# Side-chain replacements in a nanobody against antibiotic biosynthesis monooxygenase

The starting design is a 124-residue nanobody (VHH) with no reliably predicted position on its target, an antibiotic biosynthesis monooxygenase, of which the sequence here may be one domain.

Target sequence: MIMRTWRGWTRREDADAYADYLMETGHPGYVSTPGNQGVTFTRRDDGDRTEFFLVTLWESWEAVRAFAGDEPGTAVFYPQDDRYLVDRETTVDHFEVFAH

Starting design: EVQLVESGGRLVRTGGSLRLSCAASGFNASLFVMGWFRQAPGKEREVVAAISPDGGDTWHADFVKGRFTISRDNAKNTVYLQMNSLKPEDTAVYYCAAQGFGGNPKGLESYQYWGQGTQVTVSS

Every structure and effect on binding described here comes from computation, not experiment. Each step makes one replacement in the parent sequence, meaning the best binder so far. Residues are numbered sequentially along each chain, not by an antibody scheme.

## Ser110 to Phe

Binder Ser110 lies in CDR3, the third binding loop, and its contacts are uncertain. Phe here, compared with the parent sequence, produces looser predicted binding. The variant also lacks a dependable pose, leaving the cause open.

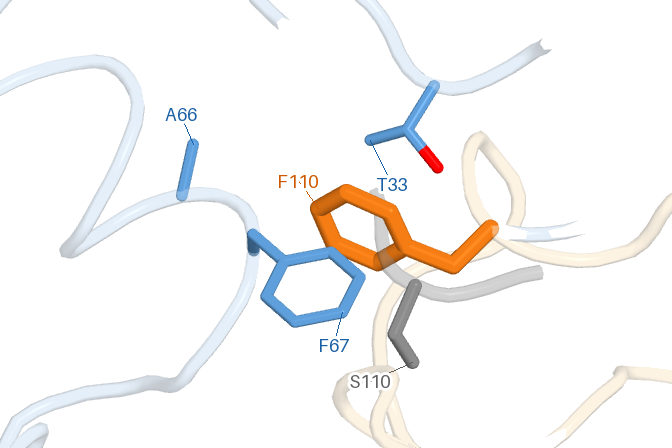
Ser110 to Phe with target Thr33, Ala66 and Phe67, showing the old side chain in gray, the new in orange and target residues in blue. Here and below, any dashes link polar atoms that lie close in one sampled model; the discussion ignores those that don't recur across predictions.

## Asn104 to Val

Binder Asn104, also in CDR3, has no assignable partner. If we introduce Val, we see looser predicted binding. A polar amide gives way to a branched hydrocarbon, but the binder's placement stays too uncertain to explain the loss.

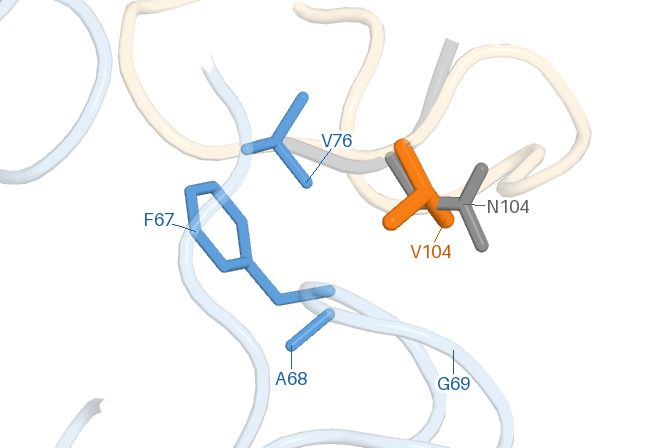
Asn104 to Val, with target Phe67, Ala68, Gly69 and Val76.

## Tyr113 to Val

Binder Tyr113 ends CDR3, its contacts unresolved. Following replacement with Val, the binder is predicted to bind more weakly. Losing the aromatic side chain may remove support from the loop, though no trustworthy pose shows this.

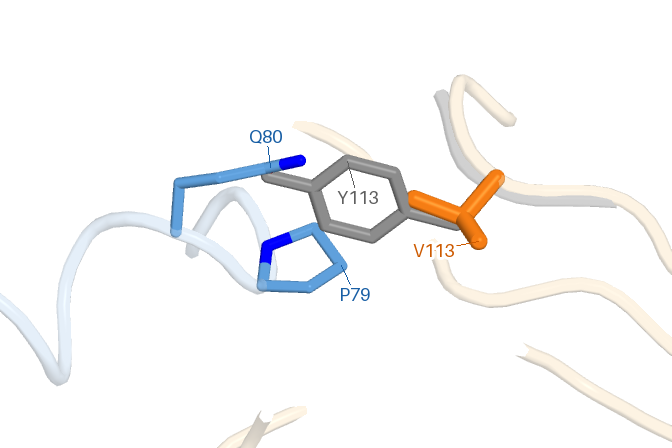
Tyr113 to Val, with target Pro79 and Gln80 and the old binder overlaid on the new pose.

## Phe32 to Pro

Binder Phe32 sits in CDR1, with unknown partners. Pro here gives looser modelled binding than the parent sequence. The pose remains unsettled, so backbone strain from proline's ring is only a possibility.

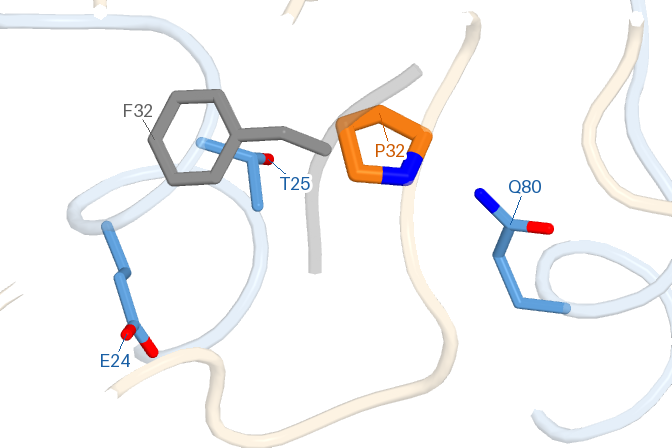
Phe32 to Pro, with target Glu24, Thr25 and Gln80.

## Gly100 to Arg

Binder Gly100, in CDR3, cannot be placed against the target. If we introduce Arg, predicted binding loosens. Arg adds bulk and charge while limiting backbone freedom, and without a reliable pose these effects cannot be separated.

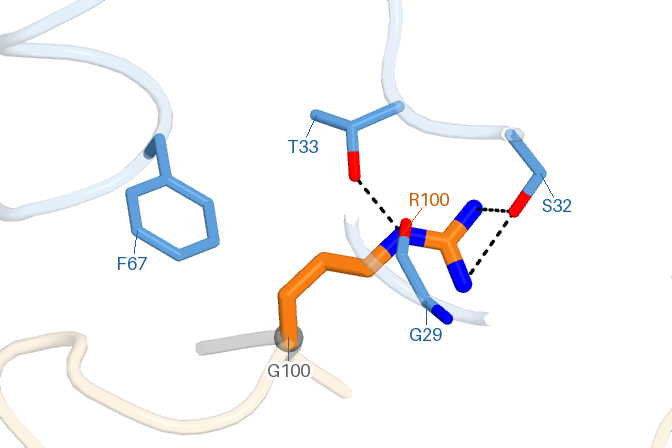
Gly100 to Arg, with target Gly29, Ser32, Thr33 and Phe67 and the old binder overlaid on the new pose.

## Val33 to Asp

Binder Val33 is a CDR1 residue with undetermined contacts. Following replacement with Asp, the binder is expected to bind more weakly. Burying a charge could be costly, but the complex remains too poorly defined to tell.

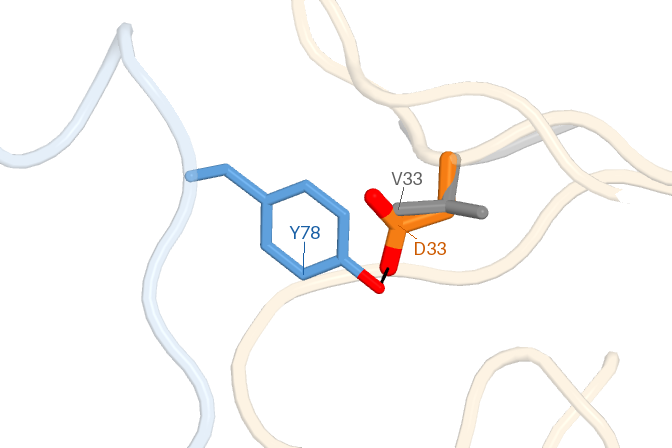
Val33 to Asp, with target Tyr78.

## Asn28 to Gln

Binder Asn28, in CDR1, likewise has no established partner. The longer Gln produces roughly equivalent predicted binding, and the starting design remains the parent sequence. Gln28 makes no consistent target contact, which may explain the indifference.

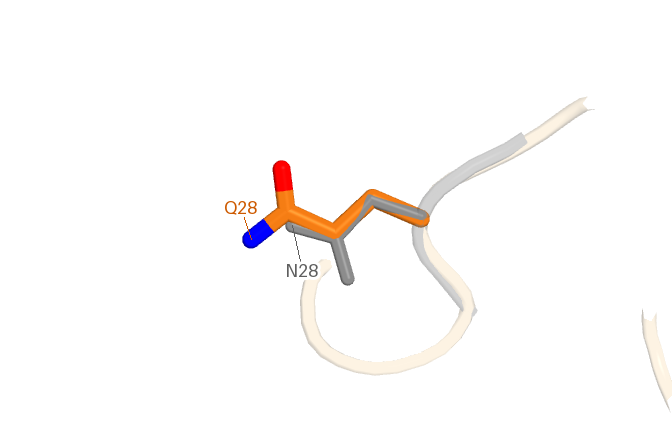
Asn28 to Gln, with the old binder overlaid on the new pose and no target residue near enough to draw.

## Glu109 to Ala

Binder Glu109 puts a negative charge in CDR3, with no defined contacts. If we introduce Ala, we see far tighter predicted binding, and this variant becomes the parent sequence. The binder now has a credible pose, with Ala109 against target Ala66. A methyl group plausibly suits this nonpolar spot, where glutamate would need more room and have to shed water.

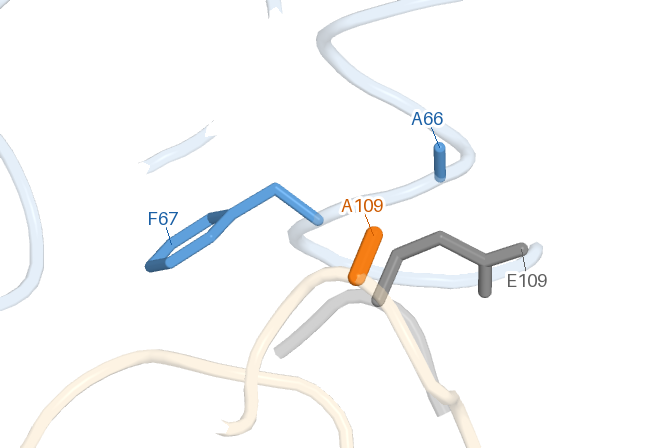
Glu109 to Ala, with target Ala66 and Phe67.

## Gln112 to His

Binder Gln112, in CDR3, rests on target Gly29 and hydrogen-bonds to its backbone. Following replacement with His, the binder is predicted to bind more weakly. His112 keeps the packing without the bond, and binder Trp59 loses contact with target Tyr78. The rigid ring may fit less well than a flexible amide.

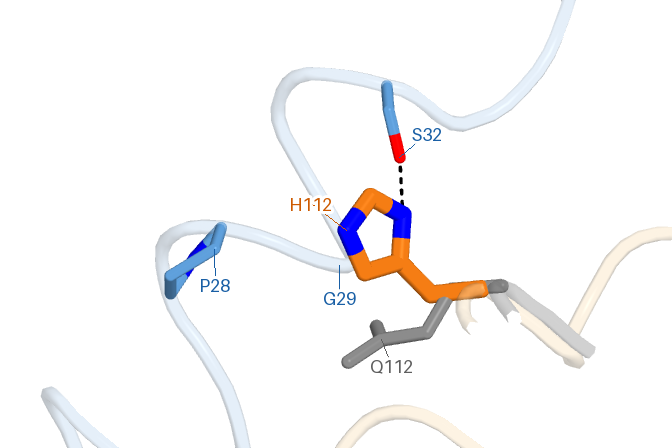
Gln112 to His, with target Pro28, Gly29 and Ser32.

## Gly100 to Tyr

Binder Gly100 now grazes target Thr25. Tyr here, compared with the parent sequence, produces looser computed binding. The ring meets target Glu24, Thr25 and Gly29, and binder Ser30 gains a backbone hydrogen bond to target Gln80. However, binder Phe101 leaves target Leu54, and binder Gln112 loses its bond to target Gly29. Added bulk may lift CDR3 from its seat.

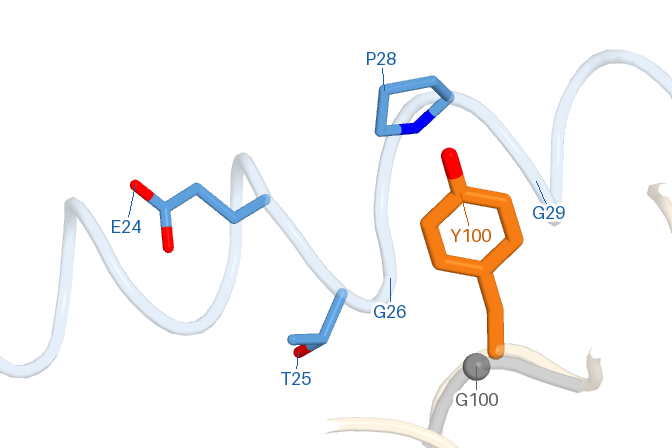
Gly100 to Tyr, with target Glu24, Thr25, Gly26, Pro28 and Gly29.

## Pro53 to Gln

Binder Pro53, in CDR2, lies against target Tyr78 and Gln80. If we introduce Gln, predicted binding becomes far looser. Gln53 keeps target Tyr78, loses Gln80 and hydrogen-bonds to Tyr21. Binder Phe101 and Pro105 gain packing against target Tyr21 and Tyr78 respectively, while binder Trp59 leaves Tyr78. Proline's compact, rigid shape probably matters more than these gains.

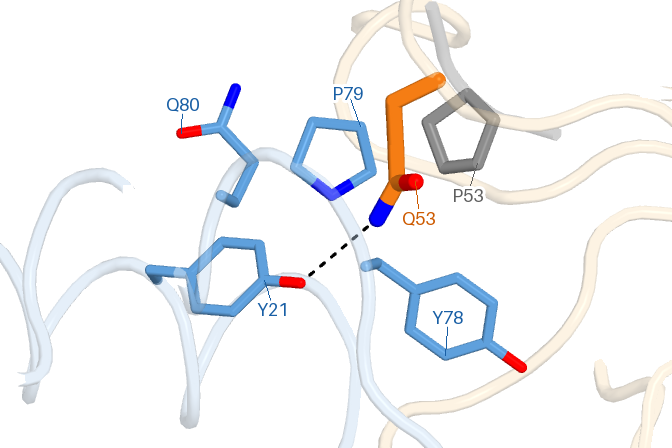
Pro53 to Gln, with target Tyr21, Tyr78, Pro79 and Gln80.

## Gly102 to Ala

Binder Gly102, in CDR3, brushes target Tyr30 and Phe67. Following replacement with Ala, the binder is predicted to bind far more weakly. It no longer settles into a reliable pose, suggesting that the loop needs glycine's small size or unusual backbone angles.

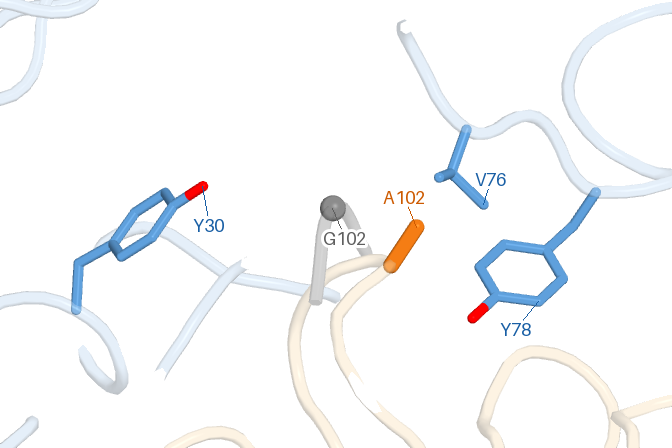
Gly102 to Ala, with target Tyr30, Val76 and Tyr78.

## Ser110 to Ala

Binder Ser110 now sits against target Phe67. Ala here produces tighter predicted binding than the parent sequence and is carried forward. Ala110 keeps that contact, although binder Gln112 loses its hydrogen bond to target Gly29. Dropping the hydroxyl likely suits the aromatic surface while avoiding the bulk of the earlier Phe.

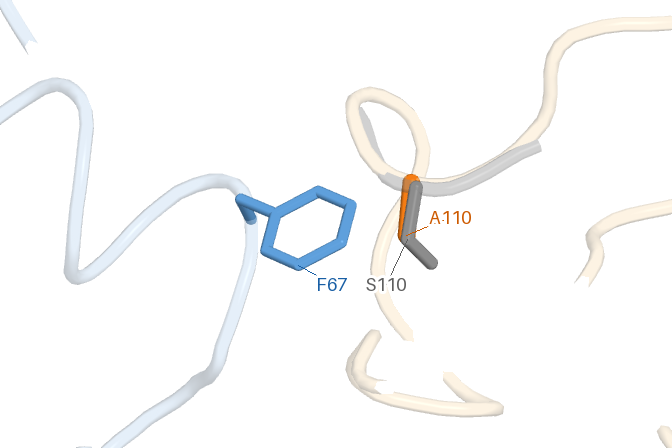
Ser110 to Ala, with target Phe67.

## Gly100 to Asn

Binder Gly100 still only skims target Thr25. If we introduce Asn, we see looser modelled binding. Asn100 hydrogen-bonds to the backbone of target Gly26 and contacts Gly26, Gly29, Tyr30 and Phe67, while binder Gln112 regains its bond to target Gly29. These gains do not explain the loss. Alongside Arg and Tyr, the result suggests that the loop's shape depends on glycine.

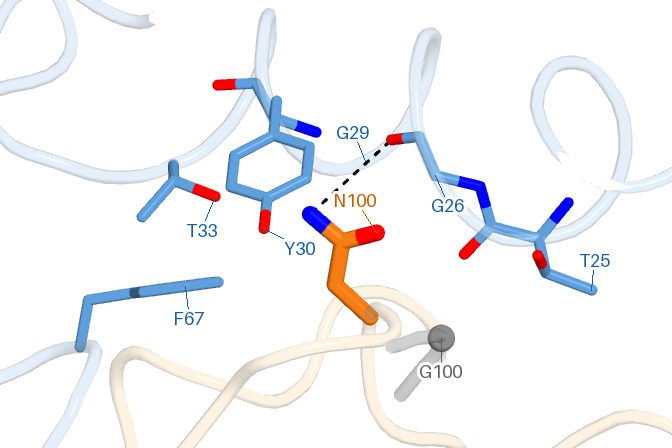
Gly100 to Asn, with target Thr25, Gly26, Gly29, Tyr30, Thr33 and Phe67.

## Pro105 to Met

Binder Pro105, in CDR3, just reaches target Tyr78. Following replacement with Met, the binder is expected to bind about as strongly as before, so Pro stays. Met105 meets that tyrosine more fully, and binder Gln112 recovers its bond to target Gly29. The cost of ordering a flexible side chain may offset both.

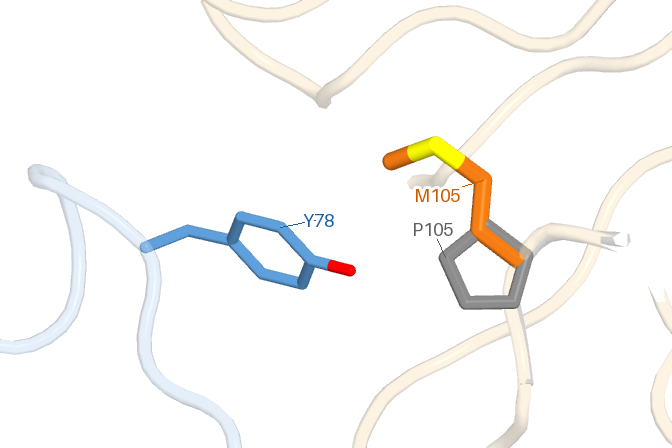
Pro105 to Met, with target Tyr78.

## Ala110 to Leu

Binder Ala110 rests against target Phe67. Leu here, compared with the parent sequence, produces far looser predicted binding. The binder's placement becomes uncertain. Since Phe also fares poorly, this position probably lacks room for a large hydrophobic group.

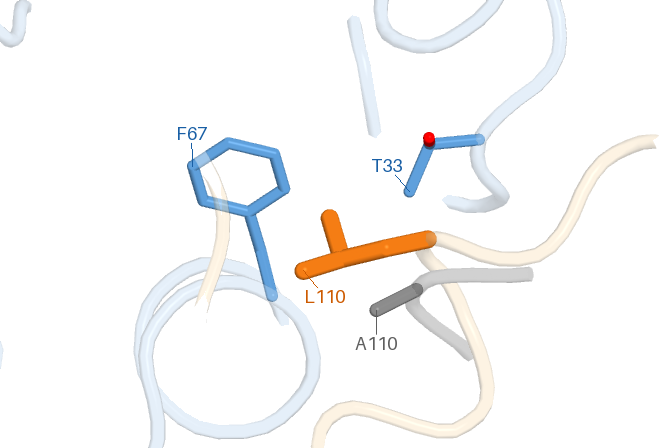
Ala110 to Leu, with target Thr33 and Phe67.

## Gly102 to Phe

Binder Gly102 lightly contacts target Tyr30, Phe67 and Ala68. If we introduce Phe, computed binding loosens greatly. Phe102 lies against target Trp6 and Tyr30, but aromatic packing apparently cannot repay the loss of glycine, where even Ala is disruptive.

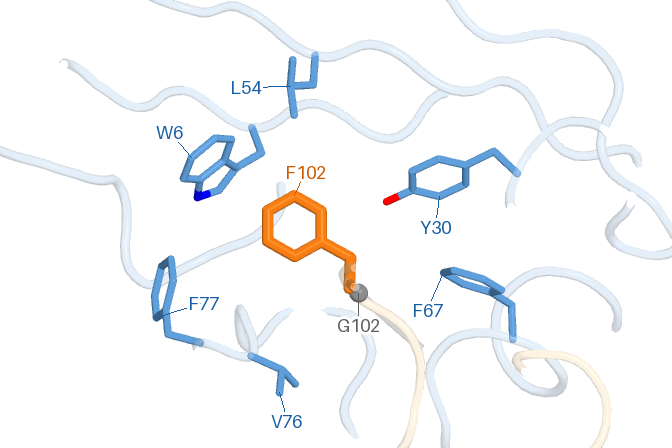
Gly102 to Phe, with target Trp6, Tyr30, Leu54, Phe67, Val76 and Phe77.

## Gly103 to Ser

Binder Gly103, in CDR3, makes glancing contact with target Phe67. Following replacement with Ser, the binder is predicted to bind much more weakly. Ser103 presses on target Phe67 and forms a backbone hydrogen bond with Tyr78. The binder shifts, however, and target Gln80 loses both its hydrogen bond with binder Leu31 and its packing with binder Pro53. Accommodating even this small side chain seems to displace the other loops.

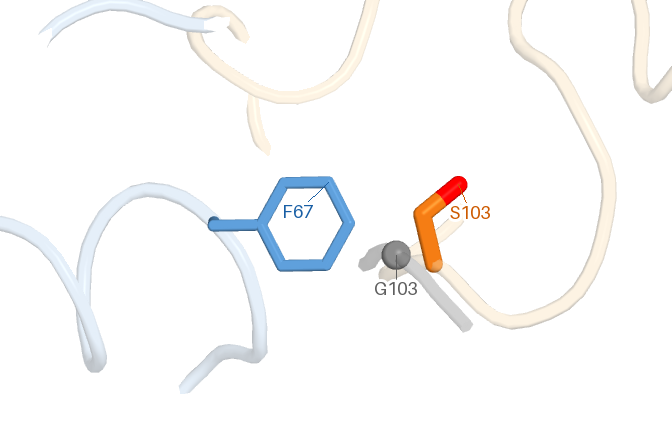
Gly103 to Ser, with target Phe67.

## Tyr113 to Phe

Binder Tyr113 now makes marginal contact with target Pro28. Phe here produces far looser predicted binding than the parent sequence. Phe113 grazes target Ser32, and the backbone hydrogen bond between binder Phe101 and target Thr25 disappears. Given the loss with Val too, tyrosine and its hydroxyl may help shape CDR3.

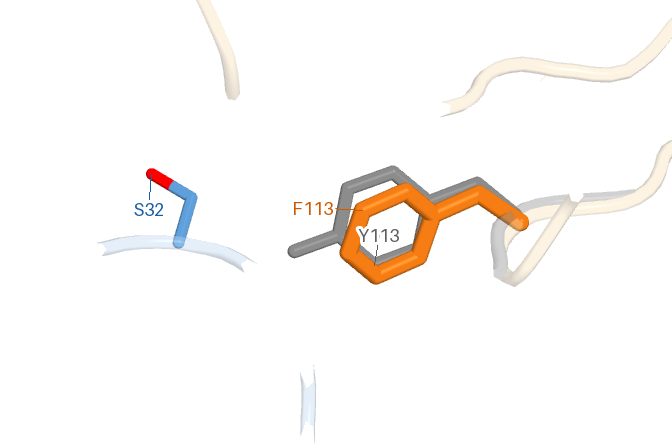
Tyr113 to Phe, with target Ser32 and the old binder overlaid on the new pose.

## Glu109 to Ala with Ser110 to Ala

The best design carries these two replacements. It is predicted to bind far more strongly than the start, with moderate confidence in the modelled interface.

Final design: EVQLVESGGRLVRTGGSLRLSCAASGFNASLFVMGWFRQAPGKEREVVAAISPDGGDTWHADFVKGRFTISRDNAKNTVYLQMNSLKPEDTAVYYCAAQGFGGNPKGLAAYQYWGQGTQVTVSS

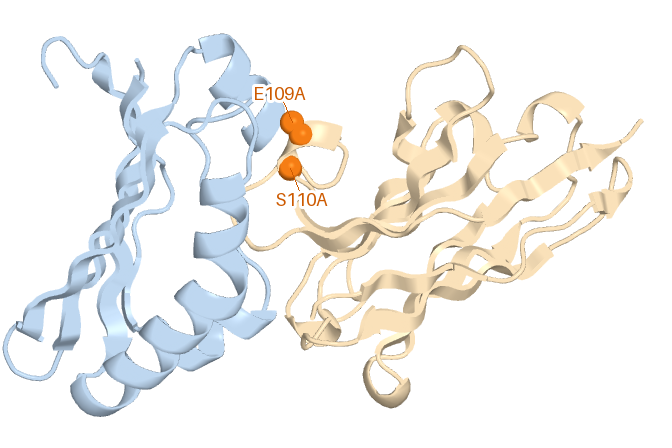
The whole final complex, with the target pale blue, the binder pale orange and side chains that differ from the start as orange spheres.

## What the target wants from a binder

The predictions favor an interface centered on CDR3. Binder Phe101, itself never varied, nestles among target Leu22, Thr25, Gly26, Tyr30, Phe41 and Leu54, with backbone hydrogen bonds to Thr25 and Tyr30. Binder Asn104 bonds backbone to backbone with target Phe67. Small nonpolar side chains are favored at binder positions 109 and 110, facing target Ala66 and Phe67, and Gln is preferred to His at 112, beside target Gly29.

The other loops extend this footprint. Binder Leu31 and Phe32 cover target Thr25, while binder Val33, Ser52, Pro53 and Asp54 line the target loop from Tyr78 to Gln80.

The predictions also favor keeping binder Pro53, Tyr113 and the glycines at 100, 102 and 103, although that tyrosine and those glycines hardly meet the target. They argue against Glu at 109, bulk at 110, and side chains that add contacts at the expense of the fit around binder Phe101.